Target: Anti-sigma B factor antagonist, from *Butyrivibrio fibrisolvens*: MLTIDKTIDNKNGLFKLEGRLDTNTSRDLSAAFEETLPQLDTLTLDFEKLDYISSAGLRVILFAINTMEDKSQKVKVLHANDSIVEVLELTGFADDLDLE

Starting antibody Fv, heavy then light chain, each numbered sequentially from its first residue: VH: EVKLVESGGGLVKPGGSLKLSCAASGFEIRKYSMSWIRQTPEKRLEWVATILGYLGSTYYPDSVKGRFTISKDNARNTLYLQMSSLRSGDTALYYCTRRLSITSGEIVWGQGTTVTVSS VL: DVLMTQTPLSLPVSLGDQASISCRSSQSLLDVLGDNTLEWYLQKPGQSPKLLIYKASKRDSGVPDRFSGSGSGTDFTLKISRVEAEDLGVYYCFQKNQATQTFGSGTKLEIK

This is the structural model for those sequences.
């Protein structure tokens, strides 16, 4: 189960994610990114309530990284728990994200 | 511009200790995983330590585990390698390194600092 | 630990020759995204190693197209179609598997 709560304020996007970003739920986030990211100047992901991220989830995050890199912006990630931060650091994704 | 400058190398006797420093600029080391890589006189490249940026967890190959300690001072933006129980096989040019991004895979290298372990 | 076997250790060439260097890993280098995490570096005397190829086959910015990388999983090859003087030095393959990193033993490309 993944709940996506997006807010757009003057081309600044905030996506709050709750639950699990896995093979089944990654499609929902991918669709939301494809619809929304082209119009954004910045992207922030709030992982406070995100419990898990799979390889399929990481591919969706990579799409966001690449999309915002074309605009010379890093994707900001807020409130990731230590388990998620460890995955991001060991896979190297943290190098291209701005984690808080 | 990402820049790494190593220092603290020198001549040391077997069994001795030495602490290397790596001054970083152009980025905050608290946000990036960083590593020490050494090049032996035989031109072999060997990884010796990694510290995660945000979490600070450390990793070592078996050849140096228990003898080397990687650490950092986020406030001074400086990475360290504490080496102890040094052996002749630890003689090398020691590089401080950081990966630039997952999309390119490129590593930034400092200029290196030489450690010589000799009787 | 991942073992990286690189051959040959020395590769004497004449300028204009094709050169080929092999790298074999003890385990698959495919990452969680399905990319081969195999890189090729060139180190010239007095310099730090410089990236040539990443993800097994992608040239880094500014690398001439006479350099090509191929292979997948455990077996990889670097080819130089026409060796120039600036290509001389030591070539390394490299892998990074999460917390570990391994270099091949190096191949010295030198004039006959």
């Amino acid at each position: 189960m993944l709940t996506i709560d997006k807010t757009i304020d003057n081309k600044n996007g905030l996506f709050k994610l709750e639950g699990r970003l896995d093979t089944n739920t990654s499609r929902d986030l991918s669709a939301a990114f494809e619809e929304t990211l082209p119009q954004l100047d910045t992207l922030t992901l709030d992982f406070e309530k995100l419990d898990y991220i799979s390889s399929a989830g990481l591919r969706v995050i990579l799409f966001a990284i690449n999309t915002m890199e074309d605009k010379s912006q890093k994707v900001k990630v807020l409130h990731a728990n230590d388990s998620i931060v460890e995955v991001l650091e060991l896979t190297g994704f943290a190098d291209d994200l701005d984690l808080e | 511009e990402v820049k790494l400058v190593e220092s603290g190398g020198g001549l040391v006797k077997p069994g001795g200790s030495l602490k290397l420093s790596c001054a970083a600029s152009g980025f905050e080391i608290r946000k990036y995983s960083m590593s020490w890589i050494r090049q032996t006189p035989e031109k072999r490249l060997e990884w010796v330590a990694t510290i995660l940026g945000y979490l600070g967890s450390t990793y070592y190959p078996d050849s140096v585990k228990g003898r080397f300690t990687i650490s950092k001072d986020n406030a001074r933006n400086t990475l360290y390698l504490q080496m102890s129980s040094l052996r002749s096989g630890d003689t090398a040019l020691y590089y401080c390194t950081r990966r630039l991004s997952i999309t390119s895979g490129e590593i930034v290298w400092g200029q290196g600092t030489t450690v010589t372990v000799s009787s | 630990d991942v073992l990286m076997t690189q051959t040959p250790l020395s590769l004497p060439v004449s300028l204009g020759d094709q050169a080929s260097i092999s790298c074999r890993s003890s385990q698959s280098l495919l990452d969680v995204l399905g990319d081969n995490t195999l890189e090729w570096y060139l180190q010239k005397p007095g310099q730090s190693p410089k990236l040539l190829i990443y993800k097994a086959s992608k040239r880094d910015s500014g690398v001439p197209d006479r350099f090509s990388g191929s292979g997948s999983g455990t077996d990889f090859t670097l080819k130089i179609s026409r060796v120039e003087a600036e290509d001389l030095g030591v070539y390394y393959c490299f892998q990074k598997n999460q917390a570990t990193q391994t270099f091949g033993s190096g191949t010295k490309l030198e004039i006959k």

Every structure and every binding outcome below was computed, not measured, so however plausible they look, treat them as predictions.

Trial 1 was heavy-chain Y32->K. In the starting design this CDR-H1 tyrosine hydrogen-bonded to target K74, in a loop, and packed against target D95. The mutant ranked lower than the starting design, which therefore remained the best design so far. K32 sat near K74 with the same positive charge, and although it gained a hydrogen bond to the backbone of D95, the neighboring heavy-chain K31 lost its salt bridge with target D98. Repulsion between the two lysines is a likely reason.

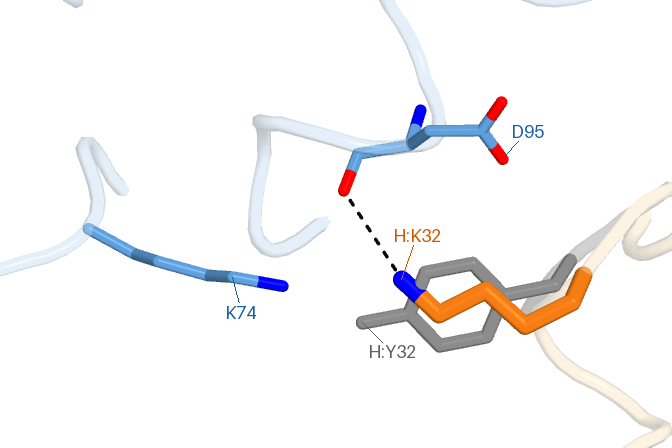
Heavy-chain Y32->K beside target K74 and D95, with the old side chain in gray, the new one in orange and the target's residues in blue. Each close-up shows one of several predicted models, with close polar atoms joined by dashes; only those that persist from model to model count as bonds in the text.

Trial 2 was light-chain G34->E, in CDR-L1. The glycine had no steady contact with the target. By the model, the mutant was about as likely to bind as the best design so far, and it was not carried forward. E34 came only marginally within reach of target R59. Their charges are opposite, but the contact was probably too slight to matter.

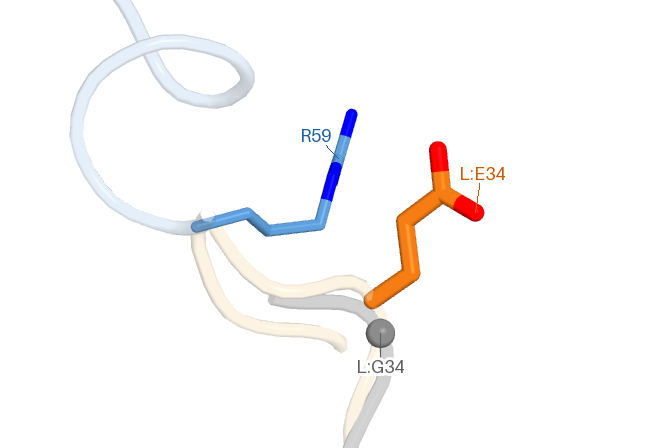
Light-chain G34->E, drawn with target R59.

Trial 3 combined heavy-chain L52->G + L55->M + L100->R. L52 and L55 are in CDR-H2: the first packed on target E89 and L90, the second on D82, V85 and E86, with a backbone hydrogen bond to E89. L100, in CDR-H3, only grazed D95 and D96. The triple mutant was computed to be far less favorable, so the starting design stayed in place. G52 kept only a trace of contact with E89, M55 no longer packed on D82 or E86, and R100 made no steady contact. Lost greasy packing at 52 probably contributed, though the three mutations can't be separated.

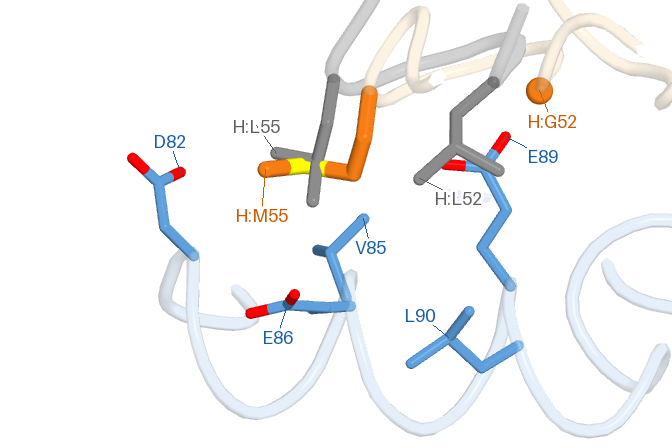
Heavy-chain L55->M and L52->G, with target D82, V85, E86, E89 and L90.

Trial 4 combined heavy-chain L52->Q + S101->Y with light-chain L33->H. L52 packed on target E89 and L90, S101 in CDR-H3 had slight contact with D95 and D96, and L33 in CDR-L1 packed on L58, R59 and F93. This was a much poorer predicted binder, and the best design so far didn't change. The model could not place the complex with confidence, so there are no new contacts to interpret. Two of the three swaps put a polar side chain where a leucine had packed, which may be part of the problem.

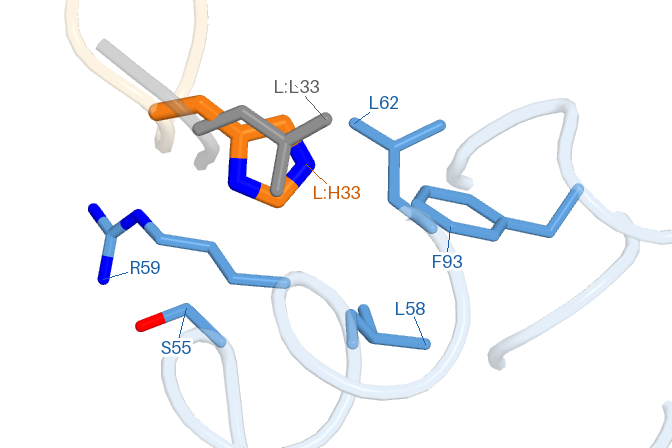
Light-chain L33->H, with target S55, L58, R59, L62 and F93.

Trial 5 was heavy-chain I102->V. This CDR-H3 isoleucine packed on target G92, F93 and D96, and its backbone hydrogen-bonded to D96. The mutant ranked lower, and the starting design was kept. V102 retained the backbone hydrogen bond and the packing on G92 and D96 but lost F93; elsewhere, heavy-chain L55 lost D82. Valine is one carbon shorter, so it probably filled this spot less well.

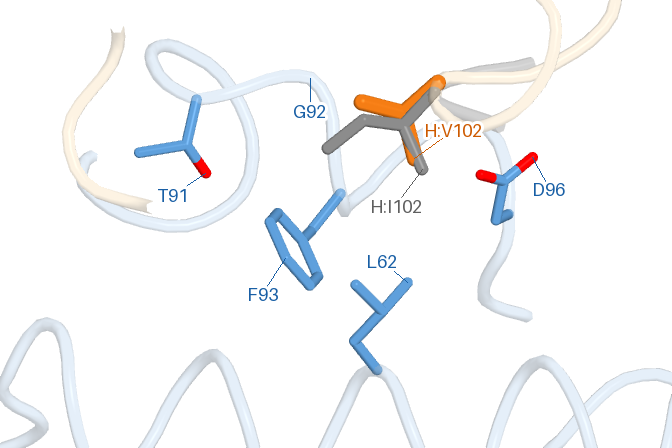
Heavy-chain I102->V, with target L62, T91, G92, F93 and D96.

Trial 6 combined heavy-chain K31->H + Y59->I + I102->K. K31 formed a salt bridge with target D98, Y59 in CDR-H2 packed on L90, and I102 made the contacts described in trial 5. The combination was computed to be far more unfavorable than the best design so far, which stood. No reliable placement came out of the model, so the cause can't be read from contacts. One plausible factor is the charged lysine replacing a greasy side chain at 102.

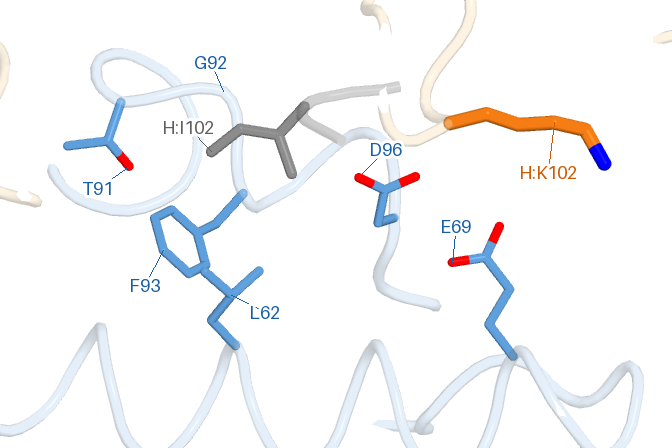
Heavy-chain I102->K laid onto the earlier design's pose, with target L62, E69, T91, G92, F93 and D96.

Trial 7 was heavy-chain Y54->L. This CDR-H2 tyrosine packed on target E89, A94 and L99; its backbone hydrogen-bonded to E89, and its side chain to the backbone of L99. The model ranked the mutant level with the starting design, so the mutation was not adopted. L54 kept the backbone bond and packed on V85 and L99. Heavy-chain Y59 lost L90, while Y32 gained a hydrogen bond to the backbone of L97 and S101 gained one to D96. Those gains may have offset the loss of the tyrosine's own contacts.

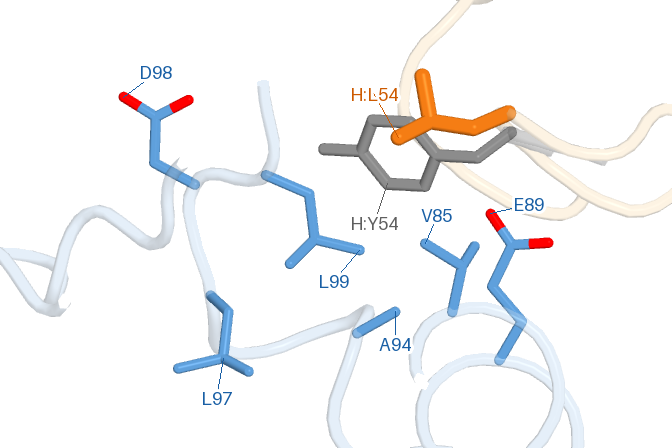
Heavy-chain Y54->L, with target V85, E89, A94, L97, D98 and L99.

Trial 8 combined heavy-chain L52->F + S101->G + S104->T. L52 packed on target E89 and L90, S101 had slight contact with D95 and D96, and S104, also in CDR-H3, had no steady contact. The triple mutant ranked far higher and became the best design so far, with all three mutations carried forward. F52 packed on the same E89 and L90, G101 made a backbone hydrogen bond to D96, and T104 still touched nothing steadily. Heavy-chain S33 gained hydrogen bonds to D95, and L55 gained packing on E89, while Y59 lost L90 and I102 lost G92. The larger aromatic ring at 52 may have helped, but no trial isolated it from the other two.

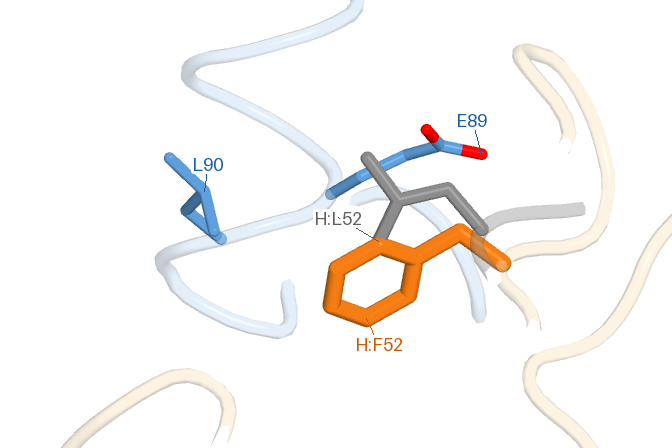
Heavy-chain L52->F, with target E89 and L90.

Trial 9, built on that new design, combined heavy-chain S33->D + L55->E + T103->L. S33 in CDR-H1 hydrogen-bonded to target D95 through both backbone and side chain. L55 packed on D82, V85, E86 and E89, with its backbone bond to E89. T103 in CDR-H3 hydrogen-bonded to E69 and, through its backbone, to D96. By the model, this version was far less likely to bind, and the trial 8 design was retained. The complex could not be placed reliably. Two new acids facing an acidic part of the target would be expected to repel it.

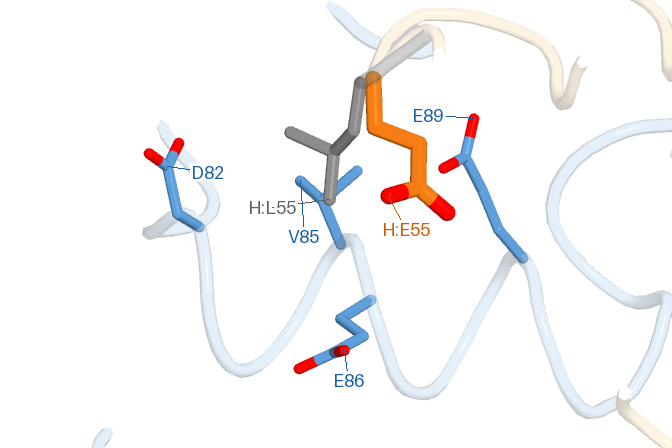
Heavy-chain L55->E laid onto the earlier design's pose, with target D82, V85, E86 and E89.

Trial 10 combined heavy-chain Y54->W + Y59->H with light-chain L33->S. Y54 had the contacts given in trial 7, Y59 now only skimmed L90, and L33 packed on target L58, R59 and F93 with a backbone hydrogen bond to R59. The result was a far poorer predicted binder, and nothing was carried forward. W54 kept its backbone bond to E89 and packing on L99, but lost the rest. H59 still only skimmed L90, and S33 was left with a faint contact to L62. Losing the greasy light-chain side chain is a likely contributor, not a proven one.

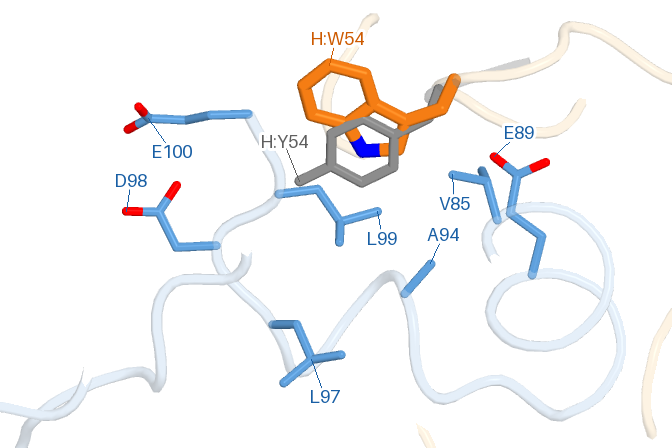
Heavy-chain Y54->W, with target V85, E89, A94, L97, D98, L99 and E100.

Trial 11 was heavy-chain L55->F, at the leucine that packed on target D82, V85, E86 and E89. It ranked far lower, so L55 stayed. F55 kept the backbone hydrogen bond to E89 but packed only on D82. The bulkier ring probably doesn't fit where leucine did.

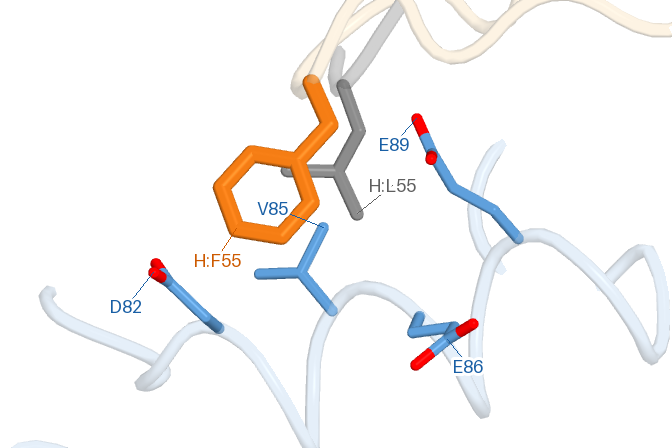
Heavy-chain L55->F, with target D82, V85, E86 and E89.

Trial 12 combined heavy-chain F52->R + Y54->F with light-chain L33->W. F52 packed on target E89 and L90, while Y54 and L33 held the contacts described in trial 10. The model scored this as far less favorable, leaving the trial 8 design in front. R52 still packed on E89 and L90 and added a hydrogen bond to E89's backbone. F54 lost the tyrosine's bond to L99's backbone, and W33 touched more residues than leucine had, adding S55 and L62. Meanwhile, heavy-chain L55 lost D82 and V85, and Y32 lost K74. More local contact clearly didn't guarantee a better prediction; the disturbed neighbors may explain the drop.

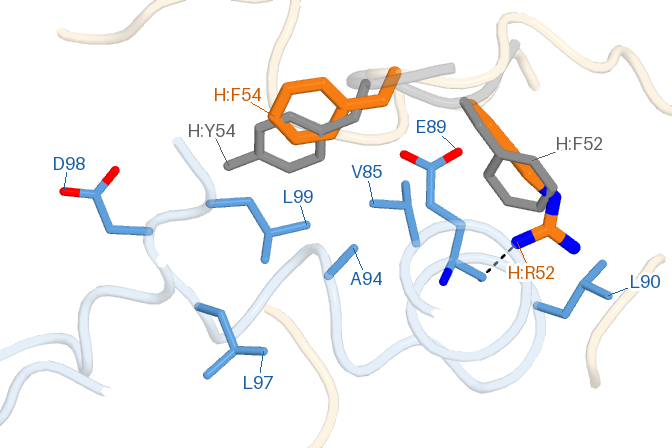
Heavy-chain Y54->F and F52->R, with target V85, E89, L90, A94, L97, D98 and L99.

Trial 13 was light-chain Q98->G, in CDR-L3, where the glutamine had no steady contact in the best design so far. The prediction was essentially unchanged, and Q98 was kept. G98 just reached target L90, and heavy-chain S33 lost its side-chain hydrogen bond to D95. This position seems to carry little of the interface.

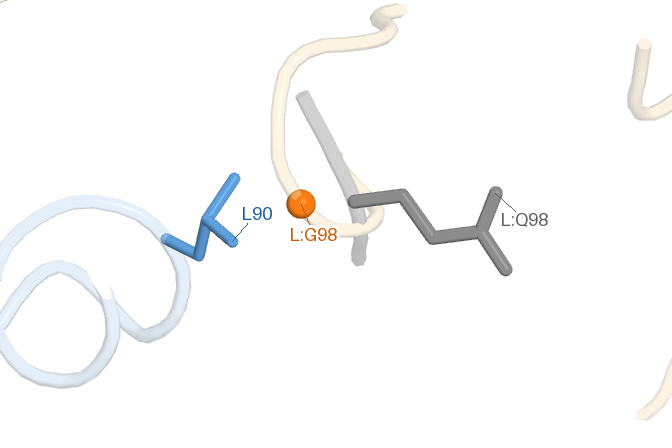
Light-chain Q98->G, with target L90.

Trial 14 combined heavy-chain S33->D + Y54->I with light-chain G34->D. S33 hydrogen-bonded to target D95, Y54 had its usual contacts with E89, A94 and L99, and G34 lightly touched R59. It was computed to be much more unfavorable, and the best design so far was unchanged. The model again gave no trustworthy placement. An aspartate at 33 would put like charge near D95, a likely handicap, though the mutations were not tested separately.

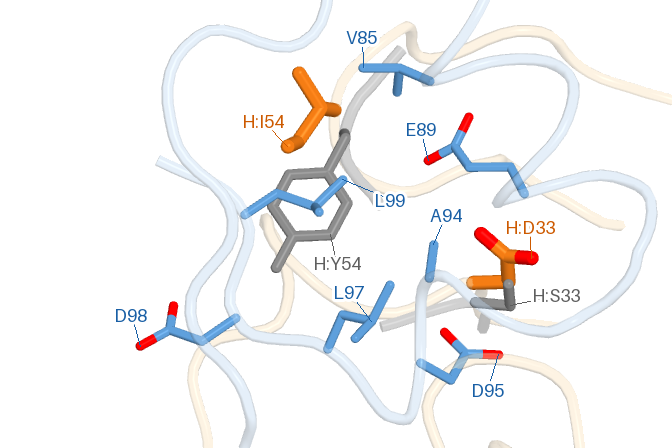
Heavy-chain Y54->I and S33->D laid onto the earlier design's pose, with target V85, E89, A94, D95, L97, D98 and L99.

Trial 15 was heavy-chain L55->K, at the same leucine as trial 11. The mutant was a poorer predicted binder, and leucine was kept again. K55 held its backbone bond to E89 and packed on V85, E86 and E89, but lost D82. Heavy-chain I102 regained G92, while T103 lost its backbone bond to D96. Positive charge suits these acids, yet it apparently didn't make up for leucine's greasy fit.

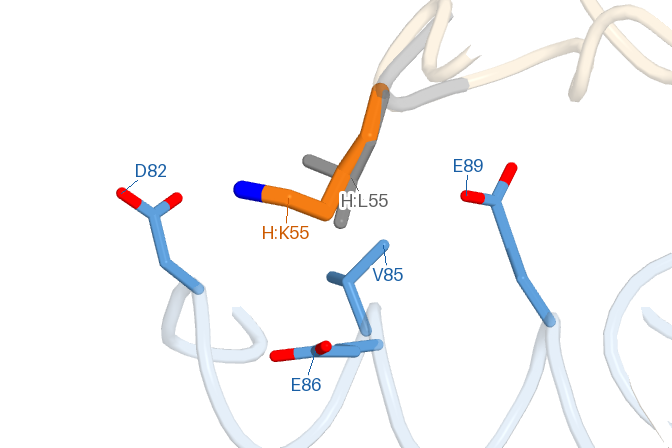
Heavy-chain L55->K, with target D82, V85, E86 and E89.

Trial 16 was heavy-chain E106->G, near the end of CDR-H3, where the glutamate had no steady target contact. The mutant ranked higher and became the best design so far. G106 touched nothing either. The changes were elsewhere: heavy-chain R99 gained a salt bridge with target D95 and a hydrogen bond to E89's backbone, I102 gained packing on L62, and S33 lost its side-chain bond to D95. Contacts at 106 itself don't explain the gain; removing a negative charge from a binder facing an acidic surface may have helped.

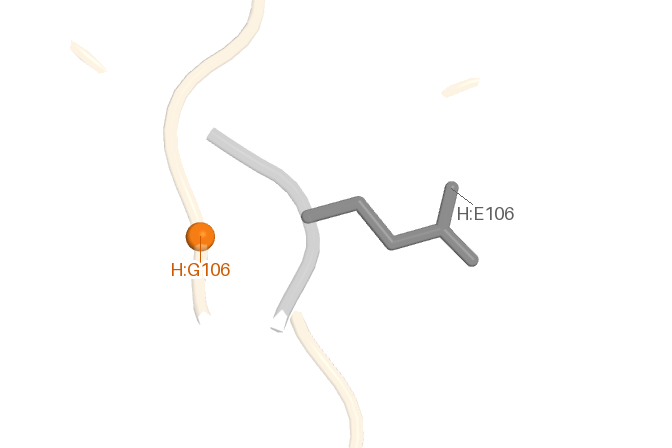
Heavy-chain E106->G, with no target residue close enough to be drawn.

The overall best was therefore the trial 16 design, which carries heavy-chain L52->F, S101->G, S104->T and E106->G and ranked far higher than the start: VH: EVKLVESGGGLVKPGGSLKLSCAASGFEIRKYSMSWIRQTPEKRLEWVATIFGYLGSTYYPDSVKGRFTISKDNARNTLYLQMSSLRSGDTALYYCTRRLGITTGGIVWGQGTTVTVSS VL: DVLMTQTPLSLPVSLGDQASISCRSSQSLLDVLGDNTLEWYLQKPGQSPKLLIYKASKRDSGVPDRFSGSGSGTDFTLKISRVEAEDLGVYYCFQKNQATQTFGSGTKLEIK

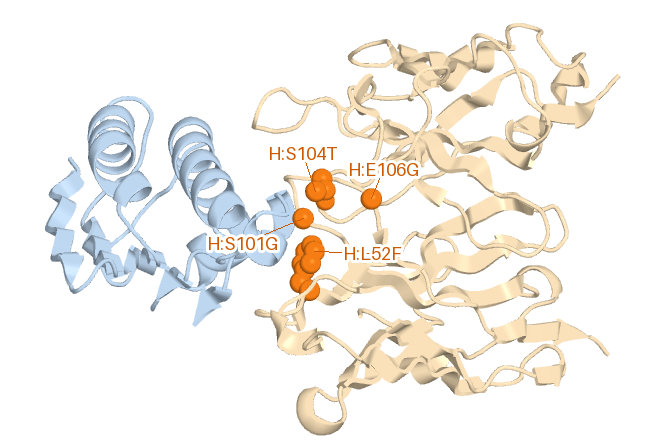
The whole final complex, with the target in pale blue, the binder in pale orange and the side chains that differ from the start as orange spheres.

What this target seems to want is a greasy center with well-placed polar and positive groups around it. The predictions favor leucine at heavy-chain 55, against target D82, V85, E86 and E89: phenylalanine and lysine each ranked lower alone, and methionine and glutamate appeared only in losing combinations. At heavy-chain 52, they favor a large greasy side chain, with phenylalanine in the best design, although its gain came alongside two other mutations. Glycine, glutamine and arginine there all came in combinations that ranked far lower.

At heavy-chain 102, isoleucine is favored over valine near G92, F93 and D96, and lysine looks risky. Light-chain L33 packs on L58, R59 and F93; histidine, serine and tryptophan all sat in losing combinations, so leucine is the safer choice, with some doubt. Heavy-chain Y54 is less clear: leucine was tolerated in the starting design, while tryptophan, phenylalanine and isoleucine were tested only in groups that fell.

Around that center, keep heavy-chain Y32 near K74 rather than a lysine, K31 paired with D98, and R99 free to reach D95. Avoid adding acids opposite D95 or the D82, E86 and E89 patch; both trials with aspartate at heavy-chain 33 fell sharply, though never with that mutation alone. Light-chain 34 and 98 look like poor places to seek gains, since single mutations there changed little. Finally, as E106->G suggests, a residue that touches nothing can still be worth changing.